# Substitutions in a minibinder against an Imperialibacter lipoprotein

The target is a putative lipoprotein from Imperialibacter, or possibly one domain of it.

Target sequence: MKNVFWSLGGLFFISLFGCSNKEEIPVGVVEPQRMISILTDIHQLETEVASLKLTYDSSTALYKQQQQLLFDKHNVSDSVYTHSFEYYLEHVEMLDKIYAAVVDSLSVRRNMGPRKEPEESGESL

Starting design, a 67-residue minibinder: NEEFRKKLLEFFKRVFRFLVKIEREFPEFGPFFAREVAEMMLRLMKKHGRSEEQIEELKRVVEEELQ

Predicted structure:
Amino acid sequence: MKNVFWSLGGLFFISLFGCSNKEEIPVGVVEPQRMISILTDIHQLETEVASLKLTYDSSTALYKQQQQLLFDKHNVSDSVYTHSFEYYLEHVEMLDKIYAAVVDSLSVRRNMGPRKEPEESGESL
Amino acid sequence: NEEFRKKLLEFFKRVFRFLVKIEREFPEFGPFFAREVAEMMLRLMKKHGRSEEQIEELKRVVEEELQ
């Protein structure tokens, strides 16, 4: 009775929102392509701040200030970004794809070694 | 649903270890993003009907990986 439908839905139980891929991103959640760009820029910002070798307090203040400018550049608020990342944390297949793309973007910019490719074909986690 | 929460915990531990491995390849990525992600994961564990043991386990993994 209900169990048959739960079995089919159960395969996508934790991906209730992932059943519909990209087109059904909830309103107020940043699209995956924009999220990839934001996260790539965030990681670059972290690298740039760390390279300045400032004190912890100075580094934290600079990172937070620059992060706000980064959000403004992408036309997102801090709260929308945070809500969106939390959404993707609950949707594992989408987050995995997003971060595979982020790692690829960082590799291109930094000429990273193929650490994510020790398993031969460059699969990501 | 306790089984769901256990699966979510194991997934979060895998995601966090993966992010830390990426940041170790670039030591300059620093603690800012990893700490933000840890806070989000802990908040989500609480939102999904927290267990003190599961929250402490995630905290332990976070502390081990960031140290």

The site on the target is almost entirely helical. It combines nonpolar and aromatic residues, including I42, Y63, F85, L89, V92, Y99, V103 and L106, with H43 and the acidic E46, E86 and E90. The binder meets it with two helices and the loop between them.

Structures and outcomes alike are computed, so every verdict is a prediction and none is a measurement. Each step modifies the best design so far, the incumbent, and is compared with it.

## Step 1: E28N and F33Y

What E28N and F33Y do together is reduce predicted binding. In the starting design, loop residue E28 rests on the target's T47, while F33 in helix 2 sits among the target's L39, I42, H43, F85 and Y99. The variant cannot be placed reliably. Burying a tyrosine hydroxyl in that largely nonpolar pocket may be costly, but E28N could also be responsible. Neither is kept.

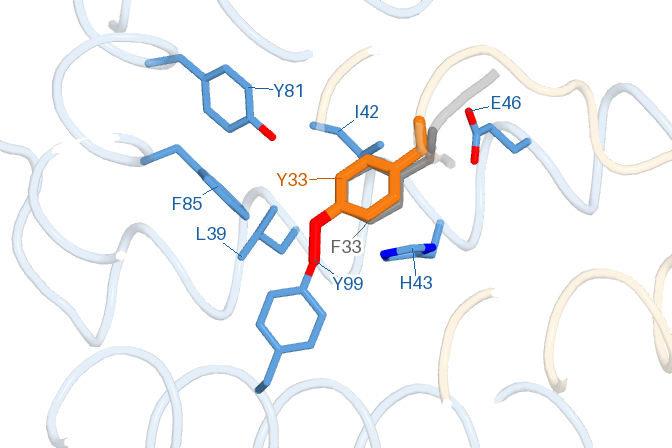
F33Y is shown with the old side chain in gray, the new one in orange and target residues, including I42, H43, F85 and Y99, in blue. Dashes in these pictures mark polar contacts in a single prediction; only those that persist from model to model count as bonds in the text.

## Step 2: L19Y and K47H

The variant with L19Y and K47H is predicted to have lower affinity. The binder's L19, in helix 1, lies against the target's Y99, and K47 in helix 2 only grazes the target's E90. No dependable complex emerges for the variant. Tyrosine may be too bulky beside Y99, though its effect cannot be separated from that of K47H. The starting design stays.

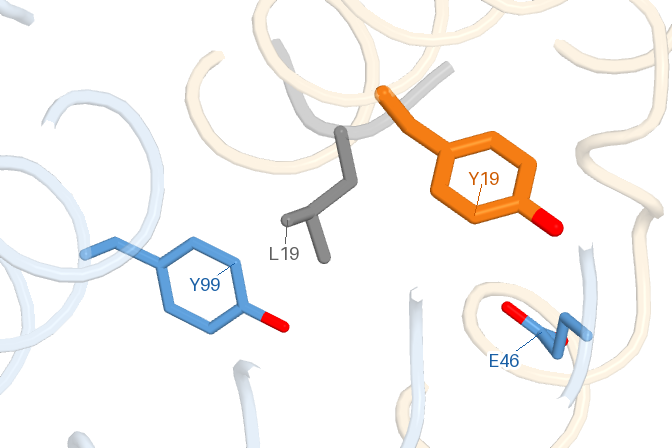
L19Y is laid onto the earlier design's pose, beside the target's E46 and Y99.

## Step 3: P31G and F33L

Bearing P31G and F33L, the binder is predicted to bind far more strongly. Loop residue P31 has no lasting contact, whereas G31 makes a backbone hydrogen bond to the target's E46. L33 keeps the phenylalanine's contacts with the target's I42, H43 and E46, but gives up L39, F85 and Y99. The binder's E28 shifts from the target's T47 to A50 and S51, and the binder's F4 reaches the target's E90.

Glycine supplies the backbone NH that proline lacks, and the smaller leucine may let the start of helix 2 settle against the target. Neither can be credited alone, and both are carried forward.

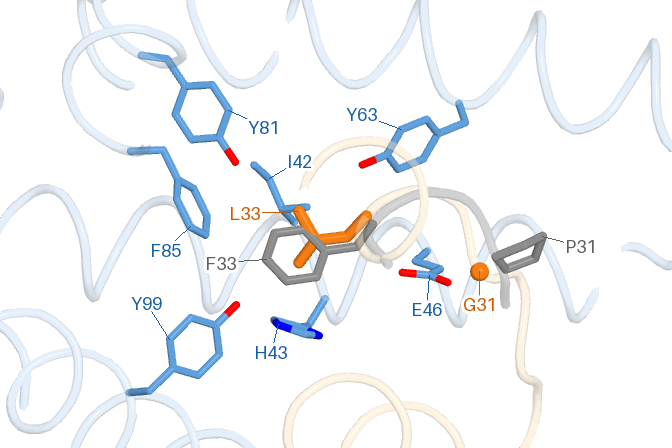
P31G and F33L are shown with target residues including I42, H43 and E46.

## Step 4: F32S

With F32S, predicted affinity falls sharply. The binder's F32, early in helix 2, nestles among the target's E46, V49, S59, T60 and Y63, and its backbone hydrogen-bonds to E46. The variant has no trustworthy bound position. Serine is small and polar, so it probably leaves empty a space that the ring fills well. The incumbent keeps F32.

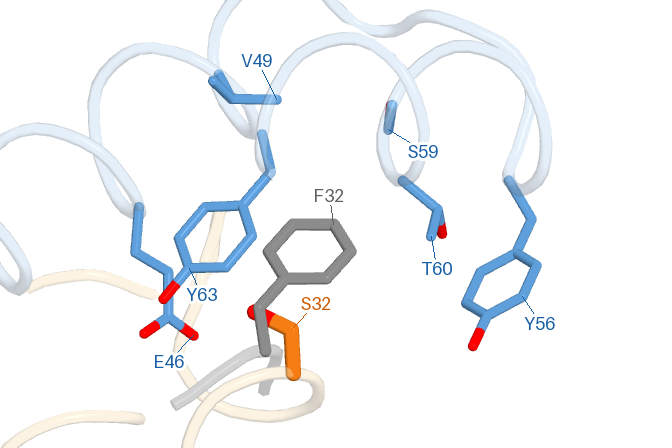
F32S is laid onto the earlier design's pose, among the target's E46, V49, S59, T60 and Y63.

## Step 5: L33A

Grafting L33A onto the incumbent greatly loosens its modelled grip. The binder's L33 presses against the target's I42 and H43, and with alanine the complex becomes uncertain. Alanine suits a helix and offers the same backbone for hydrogen bonding, so the likely cause is the lost nonpolar bulk. L33 stays.

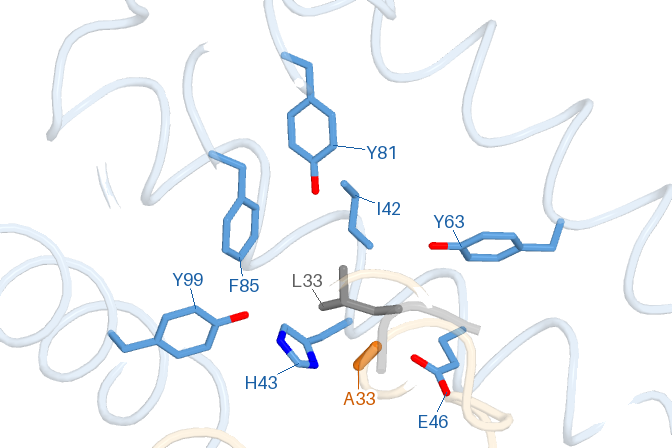
L33A is laid onto the earlier design's pose, near the target's I42, H43 and E46.

## Step 6: F32N and R43H

The computed outcome for F32N with R43H is a large loss. The pair removes both the binder's F32 ring and the salt bridge from its R43, in helix 2, to the target's E86. No reliable arrangement results. Given F32S, another small polar residue at position 32 could be enough to explain this, which leaves the cost of R43H unknown. Both are dropped.

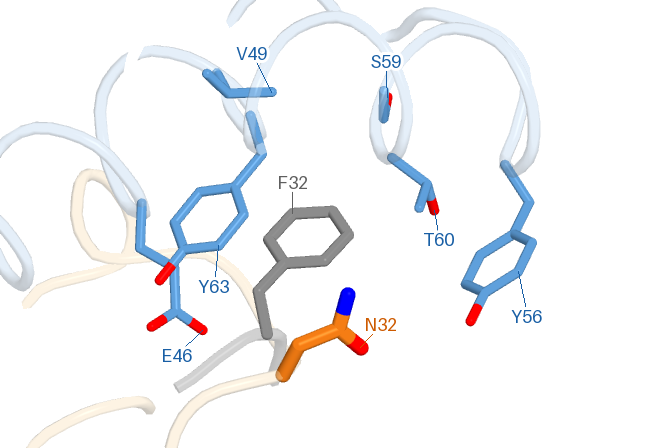
F32N is laid onto the earlier design's pose, among the target's E46, V49, S59, T60 and Y63.

## Step 7: F26Y

What F26Y does is cut predicted binding severely. The binder's F26, in the loop, leans on the target's L106, and the variant cannot be positioned with confidence. The only addition is a hydroxyl, which suggests that the ring's tip lacks either room or a hydrogen-bonding partner. The incumbent stands.

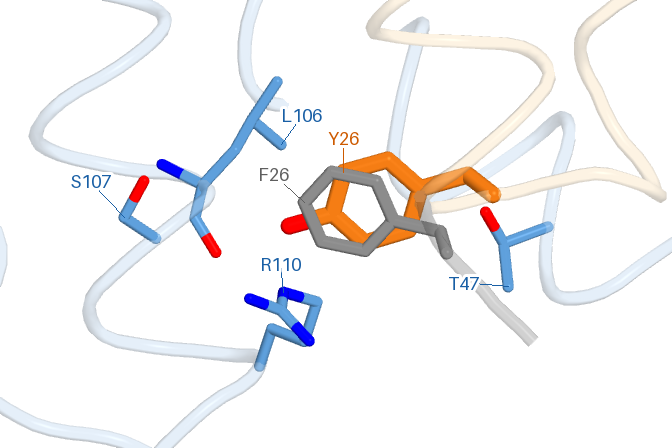
F26Y is laid onto the earlier design's pose, beside the target's T47, L106, S107 and R110.

## Step 8: R35L

R35L is predicted to be strongly affinity-lowering. At this helix 2 position, arginine and leucine both merely brush the target's Y56. Elsewhere, the binder's F4 loses touch with the target's E90. These small changes do not explain so large a drop. R35 is retained.

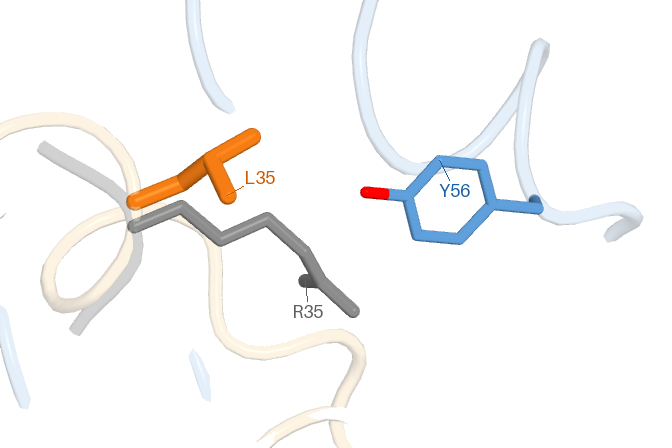
R35L is shown beside the target's Y56.

## Step 9: M41P

Bearing M41P, the binder is expected to bind far less strongly. Its M41, in the middle of helix 2, touches the target's L89, and the variant yields no credible complex. Proline cannot donate a helical hydrogen bond, so it probably distorts a helix that carries much of the interface. It is set aside.

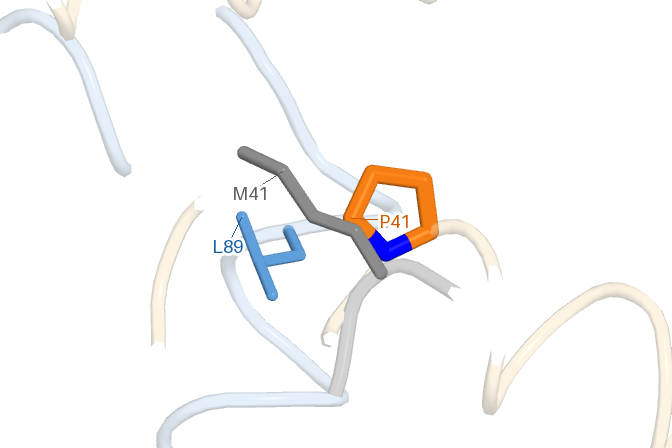
M41P is laid onto the earlier design's pose, next to the target's L89.

## Step 10: R50N

The binder is modified through R50N, and its predicted affinity rises. Position 50 lies in the loop after helix 2, where neither side chain makes a consistent target contact. Elsewhere, the binder's F11 and E36 gain packing against the target's L89 and Y63 respectively, while its F4 leaves the target's E90. The effect seems indirect, perhaps through the shape of the loop. R50N joins the incumbent.

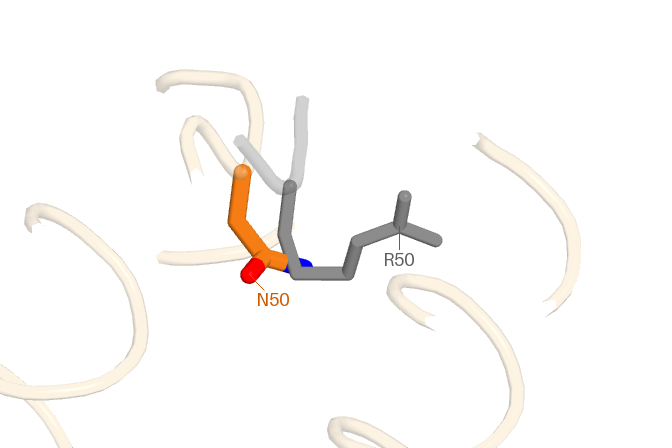
R50N is shown with no target residue close enough to be drawn.

## Step 11: F18L and K21W

Adding F18L and K21W to the incumbent loosens its predicted hold. In helix 1, F18 lies against the target's Y99 and L125, whereas L18 hardly reaches Y99. Position 21 has no stable contact as either lysine or tryptophan, and the binder's E23 loses its packing with the target's H43. The missing ring at position 18 is the more visible cause, but it is not tested alone. Neither substitution is kept.

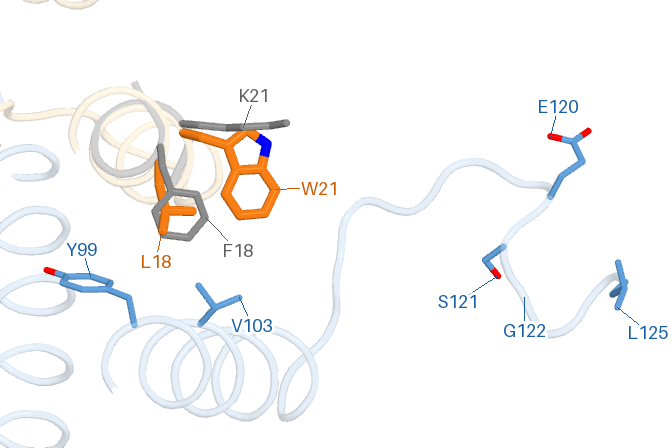
F18L and K21W are shown with target residues including Y99, V103 and L125.

## Step 12: L19T and L33Q

Against the incumbent, L19T with L33Q is a large predicted loss. The binder's T19 only skims the target's Y99, which leucine covers. Q33 retains the target's I42 and the backbone hydrogen bond to E46, but loses H43. The binder's E36 also gives up its hydrogen bond and packing with the target's Y63. Both substitutions put polar groups where leucines pack, so either could contribute. Both leucines stay.

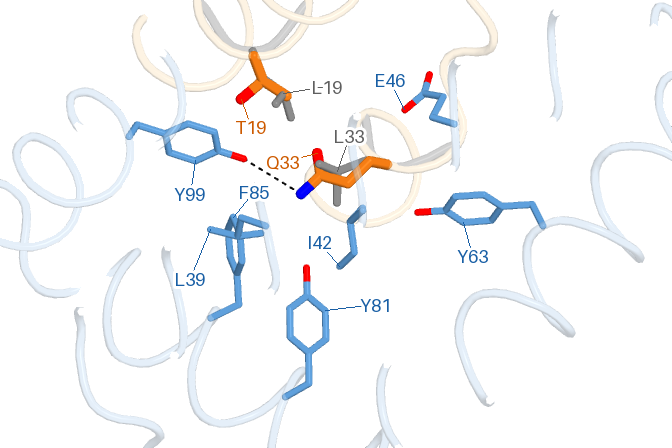
L19T and L33Q are shown with target residues including I42, E46, Y63 and Y99.

## Step 13: L44W

L44W greatly reduces predicted binding. The binder's L44, in helix 2, fits against the target's E86, L89 and E90. With tryptophan there is no well-defined bound arrangement, plausibly because the indole is too large for the space between the helices. The incumbent is unchanged.

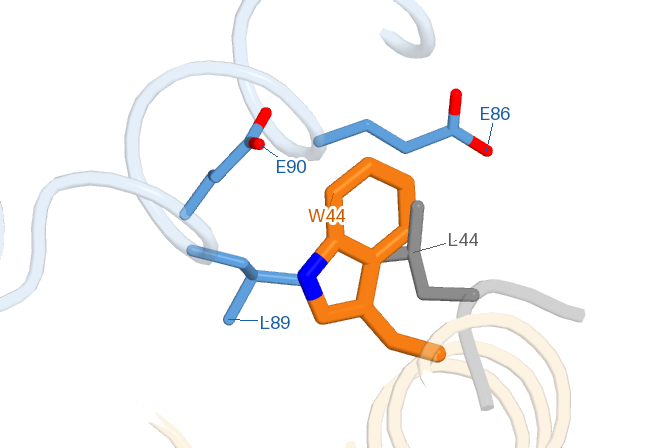
L44W is shown with the target's E86, L89 and E90.

## Step 14: G30Q and L33R

The combination of G30Q and L33R is computed to be strongly affinity-lowering. Loop residue G30 scarcely meets the target's E46 and A50, while Q30 lies on the target's Y56 and hydrogen-bonds to S59. R33 keeps the target's I42, loses H43, forms a salt bridge with E46 and hydrogen-bonds to Y81. The binder's F32 gains the target's Y56.

However, binder positions 31, 32 and 33 all lose their backbone hydrogen bonds to the target's E46, and the binder's E28 leaves the target's S51. The new side-chain contacts apparently cannot repay those losses and the cost of putting a charge in the pocket. The pair is discarded.

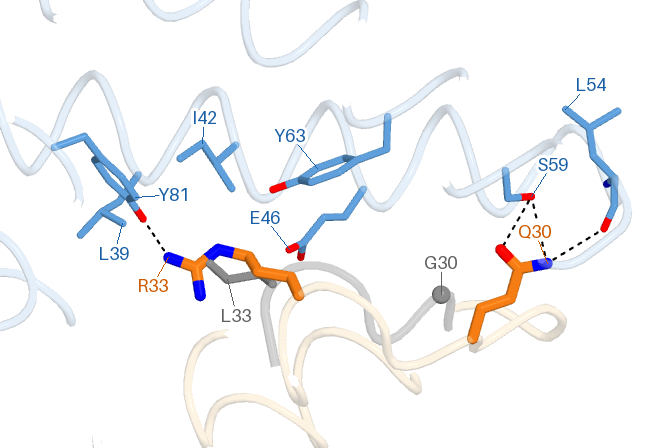
G30Q and L33R are shown with target residues including I42, E46, S59 and Y81.

## Step 15: E23K

Bearing E23K, the binder is predicted to bind less strongly. Its E23, in helix 1, rests on the target's H43 close to the like-charged E46, so a charge reversal might seem helpful. Yet K23 makes only glancing contact with E46. The binder's I22 moves from the target's V103 to H43, while its F26 and E28 lose the target's L106 and A50 respectively. This disturbed packing probably outweighs any relief of repulsion. E23 stays.

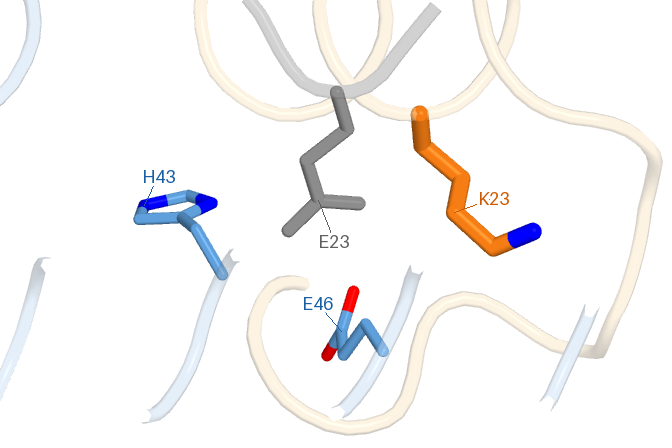
E23K is shown with the target's H43 and E46.

## Step 16: F11N

With F11N, predicted affinity rises. In helix 1, F11 touches the target's L89, V92 and L95, whereas N11 retains only V92. The binder's E36 also loses its packing with the target's Y63 and its salt bridge to K64. The contacts do not account for the improvement. F11N is carried forward.

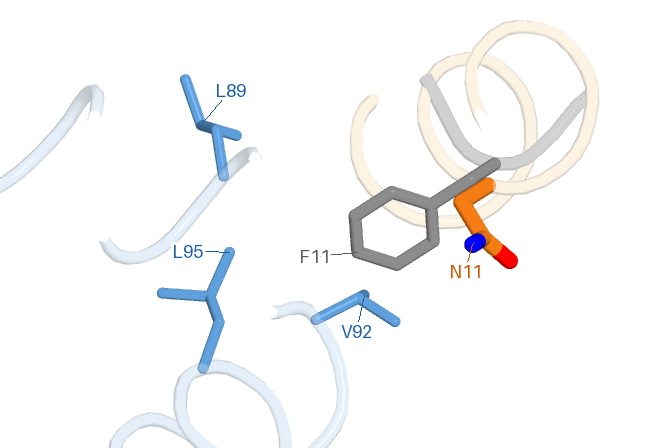
F11N is shown with the target's L89, V92 and L95.

## P31G, F33L, R50N and F11N together

The best design overall carries these four substitutions and is predicted to bind far better than the start.

Final sequence: NEEFRKKLLENFKRVFRFLVKIEREFPEFGGFLAREVAEMMLRLMKKHGNSEEQIEELKRVVEEELQ

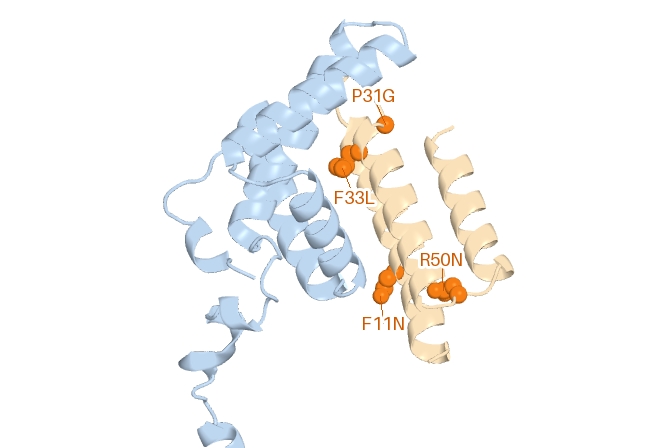
The final complex is shown with the target in pale blue, the binder in pale orange and the side chains that differ from the start as orange spheres.

## What the target wants from a binder

The predictions favor a binder whose backbone at positions 31 and 32 hydrogen-bonds to the target's E46, with glycine at 31. They favor phenylalanine at 32, against the target's V49, S59, T60 and Y63, and a medium-sized nonpolar residue such as leucine at 33, against the target's I42 and H43.

Around this center, the preferred design sets F18, L19 and I22 on the target's Y99, F26 on its L106, and V37, M40, M41 and L44 along its F85 and L89. Modelled salt bridges join the binder's R14, E28, R43 and K47 to the target's D96, K53, E86 and E90 respectively, though none is tested alone. Asparagine is favored at binder positions 11 and 50, and arginine over leucine at 35, for reasons the contacts leave open.

The predictions argue against small polar residues at binder position 32, alanine at 33, tyrosine at 26, tryptophan at 44, lysine at 23 and proline in the middle of helix 2. Polar or charged residues at 33 and the replacements tried at 18 and 19 are also disfavored, although that evidence comes only from paired substitutions.